The target is a cupin domain-containing protein from Betaproteobacteria.

Target sequence: MKPGEKYTAQYMVAVFTPGMTTPVHRHPGPEAWYTLSGEVCLETPNGKVVGRAGESTIVPAGPPMKLTATGTEKRRSLVLILHETSEPSGILASDWTPKGLCK

Starting minibinder sequence: DELEDIKKFIKKFYKKYIKDDDVELKLLDIVLSFLENVDDDDDVASMVTLDIDVDKNGNFKIKYFKYIFEYDDDDDDDDVKIKMKKKPIKIKLQ

In silico complex, binder last:
């Protein structure tokens, strides 16, 4: 992080019921999850990453992505986000269409 | 032990980006306290935002934050909806 800059730290427990999904978006700053319960699937141009209870997941900054709560239980993850205060935490993206790998 | 795994996760994330051990430990304590107060049965997520300044010497200063966002999961579409709900949260940090 650069001297003289302002940064924003966000943290939450994200709760998705099965089948809930995000719009296609990207993150300008780093993000990670620790999944507390349920199952989450993240599709990027490189494929899919599945997070299950007890696992941590790194969310890449830059590429577009679509997240879906998969399985039969609510997905609950501790989410940590850090970004420059001048940037949004997430940006809607239209330059990529998911292949539907998270089902 | 799941709590220890969560502590390691939080520390690893912040240590990678925040090069100030005191600030890292403060953020760890803040996030753990938040996590202890989140209801496991809630269908609505809470989100907290902190402002962090990096001074001329590269030192991190946590200012404070103002609000909790709660997710609304009773929507019929597939997309996550966020309803903002302002709650002041006071954090004693330097």

Nothing here has been assayed, and every structure and change in binding is a model's prediction.

## Round 1

With Phe34→Ala in the binder, binding is expected to fall far below that of the starting design, the first incumbent. Phe34, on the second helix, lies against the target's Tyr11, Met12 and Val13. Alanine leaves no reliable model of the complex, probably because a methyl group cannot replace the ring's nonpolar surface.

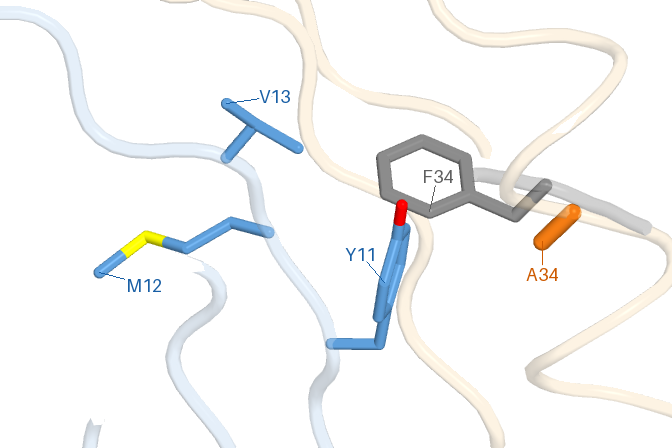
Phe34→Ala beside target Tyr11, Met12 and Val13, with the old side chain gray, the new one orange and target residues blue. Each close-up shows one of several predicted models, with close polar atoms joined by dashes; the text follows the consensus of the predictions, so the two can differ.

## Round 2

Phe13→Ala should come out far behind the incumbent. From the first helix, Phe13 reaches the target's Pro30, Glu31, Ala32, Leu80, Ile81 and Leu82. The variant cannot be placed with confidence, which suggests that the ring anchors the helix on this largely hydrophobic patch.

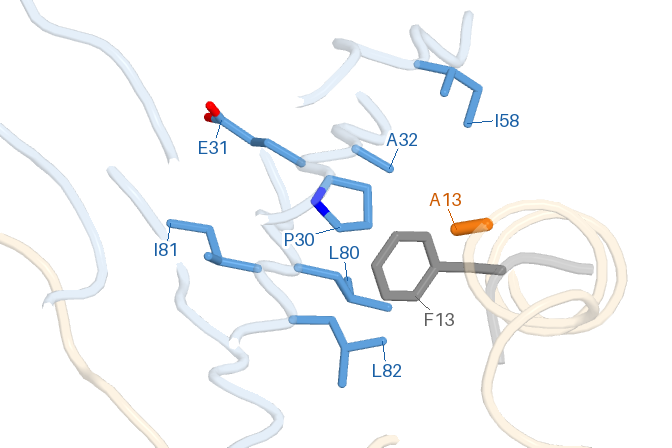
Phe13→Ala with target Pro30, Ala32, Leu80 and Leu82.

## Round 3

Tyr17→Phe/Asp73→Arg, placed in the incumbent, leaves predicted binding about where it was and is not kept. Phenylalanine rests on the target's Pro30 and Leu82 just as tyrosine does, so the hydroxyl seems dispensable. Loop position 73 makes no lasting target contact with either charge.

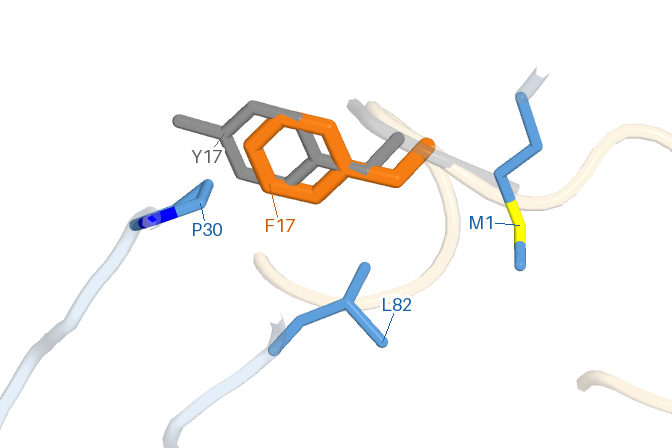
Tyr17→Phe near target Met1, Pro30 and Leu82.

## Round 4

In this binder, Phe13→Lys/Asp39→Gln sharply reduces predicted binding. No dependable binding arrangement emerges. Loop residue Asp39 has no steady target partner to lose, whereas lysine would bring a charge to the patch around target Leu80. Round 2 makes the loss of Phe13 the likelier cause, although the mutations are not separated here.

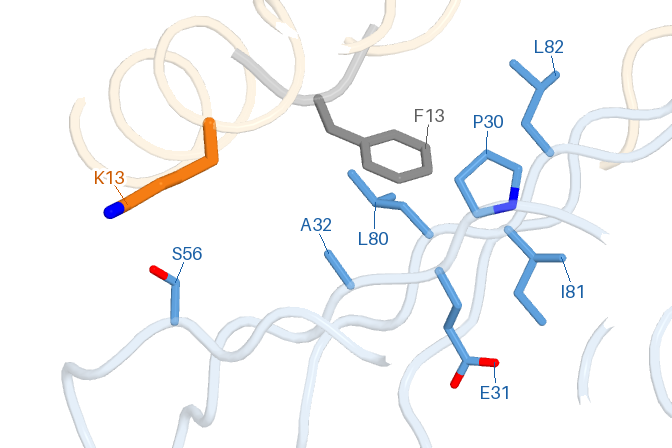
Phe13→Lys laid onto the earlier design's pose, near target Pro30, Ala32, Leu80 and Leu82.

## Round 5

Introduce Leu35→Phe/Ala45→Lys and the model predicts a steep decline in binding. Leu35, on the second helix, only grazes the target's Val13, Leu36 and Leu78, while loop residue Ala45 skims target Val13, Ala14 and Val15. The variant's placement is uncertain. Both replacements are larger and may crowd the interface, but neither can be singled out.

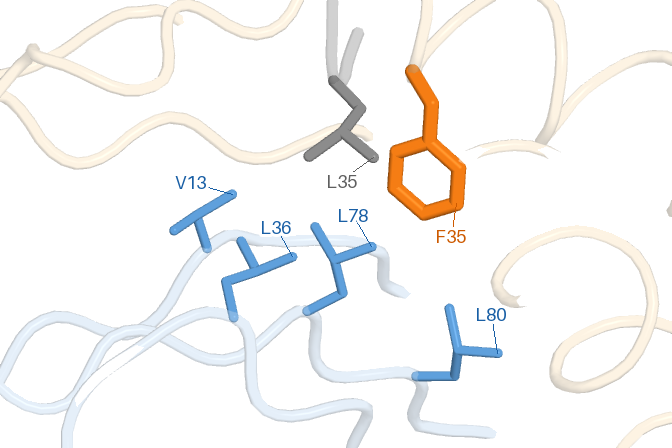
Leu35→Phe near target Val13, Leu36, Leu78 and Leu80.

## Round 6

Once Phe34→Ile/Asp42→Met is made, binding is expected to drop well below the incumbent's. Isoleucine retains the target's Tyr11 and Val13 but loses Met12, and loop position 42 gives up a slight contact with target Lys74. Both binder helices shed packing contacts, though hydrogen bonds appear elsewhere. Together with round 1, this hints that position 34 needs a broad ring, though Met42 may share responsibility.

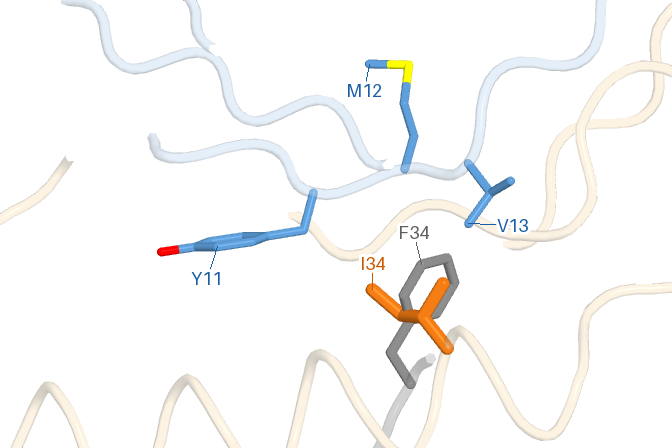
Phe34→Ile beside target Tyr11, Met12 and Val13.

## Round 7

If Ile10→Tyr is tested, it should finish behind the incumbent. On the first helix, tyrosine preserves isoleucine's packing against target Leu78 and Leu80 and adds a hydrogen bond to the Leu78 backbone. However, the binder's neighboring Phe9 leaves both leucines for target Thr57 and Ile58. The bulkier side chain apparently disturbs more than its new bond repays.

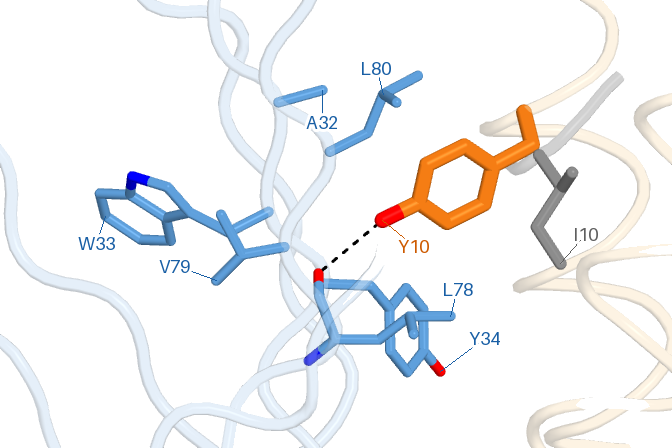
Ile10→Tyr near target Tyr34, Leu78, Val79 and Leu80.

## Round 8

Val38→Ala/Ala45→Leu shifts predicted binding strongly for the worse. Shortening loop residue Val38 removes its packing on target Val13, and Leu45 still only brushes target Val13 and Ala14. The binder's Ser46 also loses its backbone hydrogen bond to that valine. Either mutation could be loosening the start of the binder's first strand.

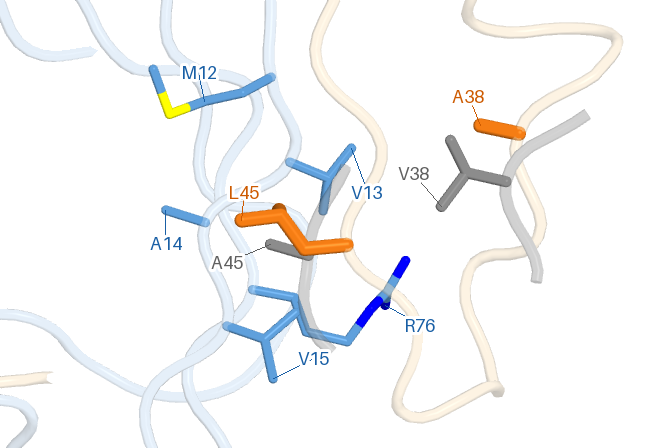
Val38→Ala/Ala45→Leu near target Val13, Ala14, Val15 and Arg76.

## Round 9

In this binder, Val54→His/Lys56→Trp makes little difference to predicted binding and is not adopted. Val54, on the first strand, forms backbone hydrogen bonds with target Gly4 and Glu5. The binder repositions, and histidine pairs with target Tyr7 instead. In the next loop, tryptophan covers target Pro3, Gly4 and Glu5, an area that lysine hardly reaches. These gains seem to balance lost contacts, including that of binder Tyr17 with target Leu82.

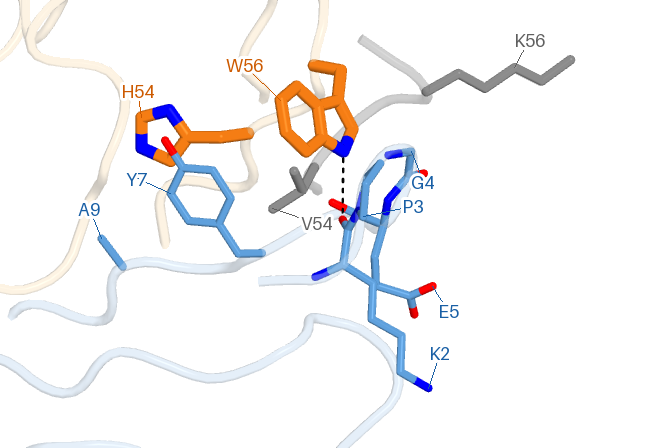
Val54→His/Lys56→Trp near target Pro3, Gly4, Glu5 and Tyr7, with the old binder laid onto the new pose.

## Round 10

Introduce Leu50→Phe/Asp79→Ser and the predicted result is weaker binding. Strand residue 50 keeps its backbone bond to target Ala9 and its packing on target Tyr11, and now packs against Ala9 too. Loop position 79 stays peripheral. The binder's Glu2, Phe9 and Ile30 each lose a contact, so the larger ring may fit at the helices' expense.

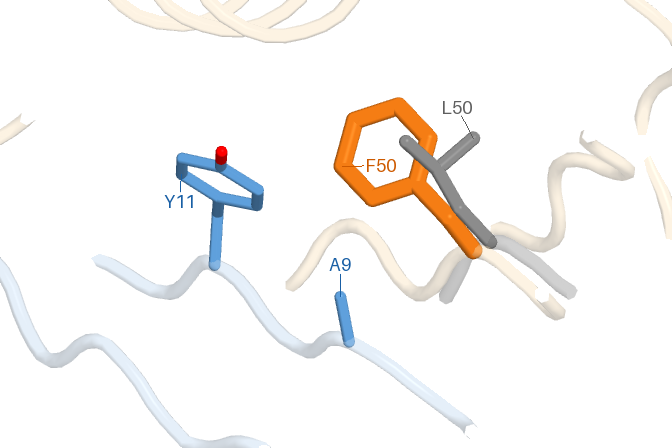
Leu50→Phe beside target Ala9 and Tyr11.

## Round 11

With Leu50→Ile alone, binding is expected to decrease relative to the incumbent. The contacts with target Ala9 and Tyr11 persist. Binder Tyr14 gains packing on that alanine, while binder Ile30 again loses the tyrosine. Leucine's shape may suit this site better than either alternative, but the contacts explain little.

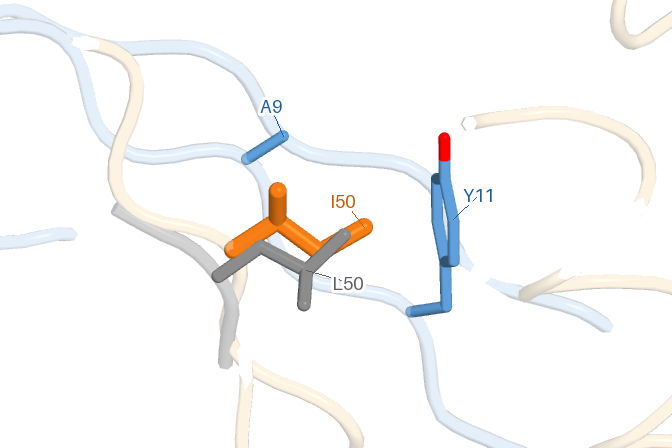
Leu50→Ile beside target Ala9 and Tyr11.

## Round 12

Phe9→Val/Val38→Asn should trail the incumbent. Phe9, on the first helix, spans the target's Ala32, Trp33, Tyr34, Ser56, Leu78 and Leu80, of which valine reaches only Ser56. Polar Asn38 abandons target Val13, and the salt bridge from binder Asp40 to target Arg76 disappears. Both mutations remove hydrophobic contact, so both plausibly contribute.

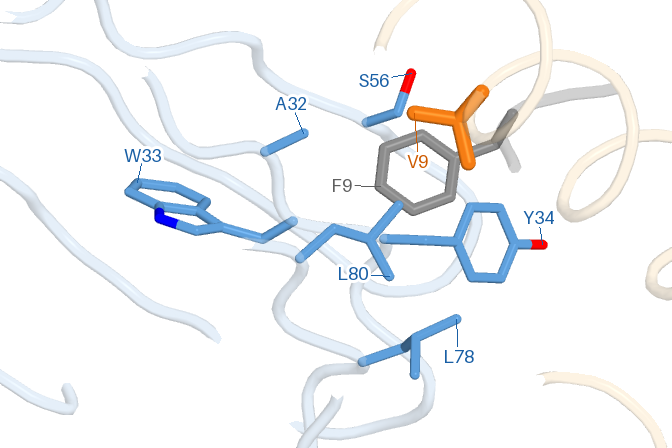
Phe9→Val near target Ala32, Trp33, Tyr34, Ser56, Leu78 and Leu80.

## Round 13

Ile6→Trp, placed in the incumbent, greatly weakens predicted binding. Isoleucine on the first helix sits against the target's Tyr34, whereas the tryptophan variant yields no trustworthy complex. The indole is probably too large for the space between helix and target.

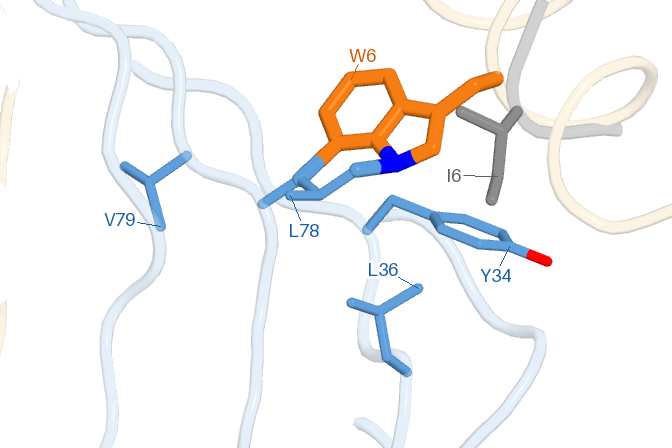
Ile6→Trp near target Tyr34, Leu36, Leu78 and Val79.

## Round 14

In this binder, Asp42→His/Phe60→Ile boosts predicted binding, and the variant becomes the incumbent. Where Asp42 only grazes target Val15 and Lys74, His42 makes a hydrogen bond with Lys74 involving the backbone. On the second strand, Ile60 relinquishes phenylalanine's contact with target Met1.

The binder also settles into a new position. Its Tyr17 forms a backbone bond with target Met1, its Ile18 meets target Tyr7, and its Ile6 reaches target Leu78 as Phe9 and Ile10 leave it. The gain may come from this rearrangement and cannot be assigned to either mutation alone.

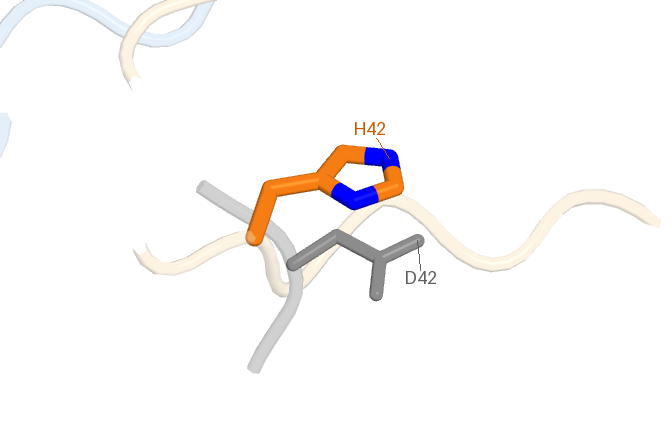
Asp42→His, with no target residue close enough to be drawn.

## Round 15

Introduce Tyr14→Met/Ile18→Val and a large decline in binding is predicted. Tyr14, on the first helix, lightly touches target Ala9, Leu80 and Leu82, but methionine holds none of them. In the following loop, Ile18 packs against target Met1, Tyr7 and Leu82, while valine keeps only Met1. Binder Ile10 also loses target Leu80, suggesting that the smaller pair leaves a hydrophobic cluster underfilled.

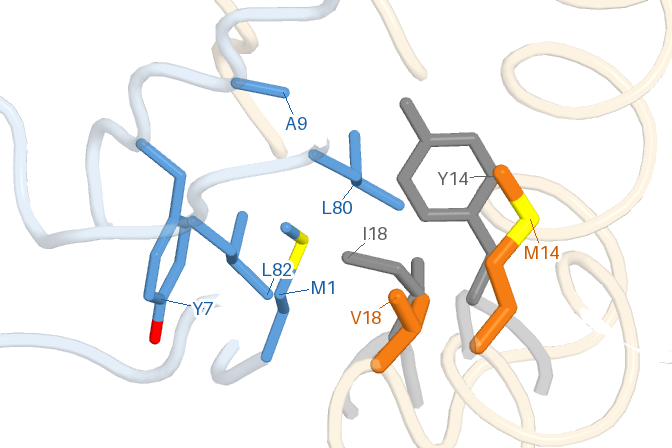
Tyr14→Met/Ile18→Val near target Met1, Tyr7, Ala9, Leu80 and Leu82.

## Round 16

Once Tyr71→Glu is made, binding is expected to increase, and the mutation joins the incumbent. Tyr71, on the second strand, makes only glancing contact with target Thr17 and Met20, and glutamate has no persistent target partner. The contacts do not explain the gain, though a charged residue may suit this fringe of the interface.

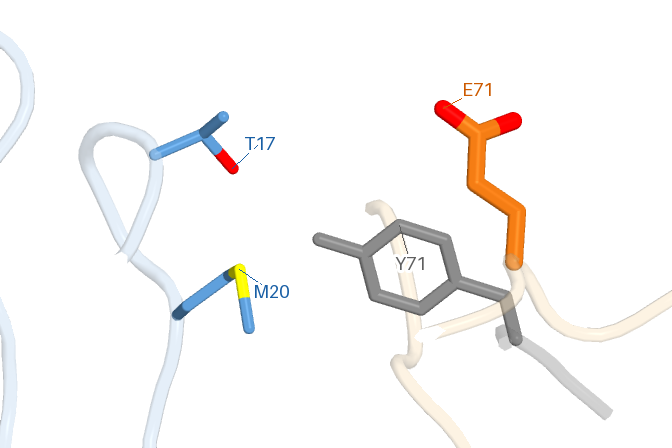
Tyr71→Glu near target Thr17 and Met20.

## Round 17

If Ile52→Val is tested, it should fall behind the incumbent. This first-strand residue keeps its backbone bond to target Ala9 but no longer packs against it, and binder Tyr14 loses that alanine too. Despite new contacts elsewhere, removing one carbon appears to leave a costly gap.

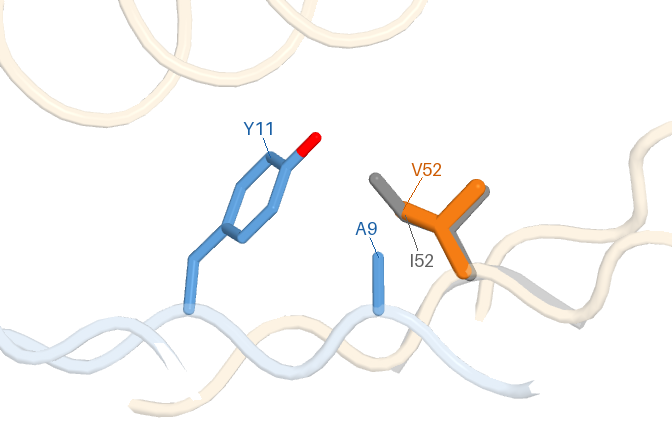
Ile52→Val beside target Ala9 and Tyr11.

## What the predictions favor

The best design carries Asp42→His/Phe60→Ile/Tyr71→Glu. It has a confidently modelled interface and is predicted to bind far better than the starting design.

Final sequence: DELEDIKKFIKKFYKKYIKDDDVELKLLDIVLSFLENVDDDHDVASMVTLDIDVDKNGNIKIKYFKYIFEEDDDDDDDDVKIKMKKKPIKIKLQ

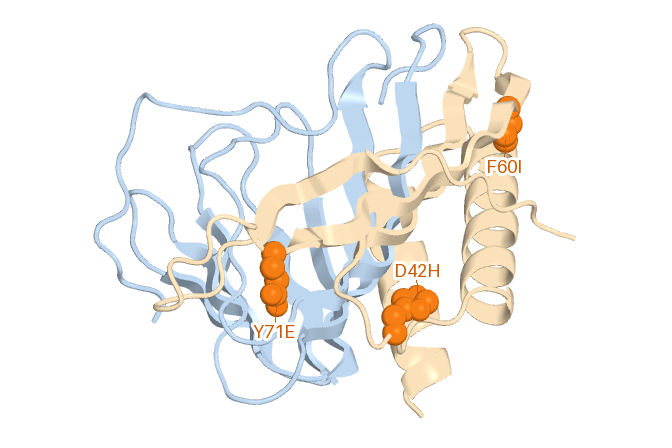
The whole final complex, with the target pale blue, the binder pale orange and side chains that differ from the start as orange spheres.

The predictions favor a binder that pairs a strand with the target and packs helices alongside it. Binder residues 46, 48, 50, 52 and 54 form backbone bonds with target Val15, Val13, Tyr11, Ala9 and Tyr7, a pairing shifted by two residues from the start. Side chains matter here too, with leucine preferred at 50, as tested before the shift, and isoleucine at 52.

On the binder's helices, the model favors phenylalanine at 13 for the patch around target Pro30 and Leu80, at 34 for target Tyr11, and probably at 9 for target Trp33 and Tyr34. Binder positions 6 and 10 suit isoleucine, 17 accepts tyrosine or phenylalanine, and Tyr14 and Ile18 are best retained together. Polar loop residues complete the interface, with binder Asp40 forming a salt bridge to target Arg76, and binder Asp41 and His42 engaging target Lys74.

The changes to avoid are shrinking the aromatic anchors, placing charge on their hydrophobic patches, and forcing large rings into positions 6 and 10, even when a new hydrogen bond comes with them.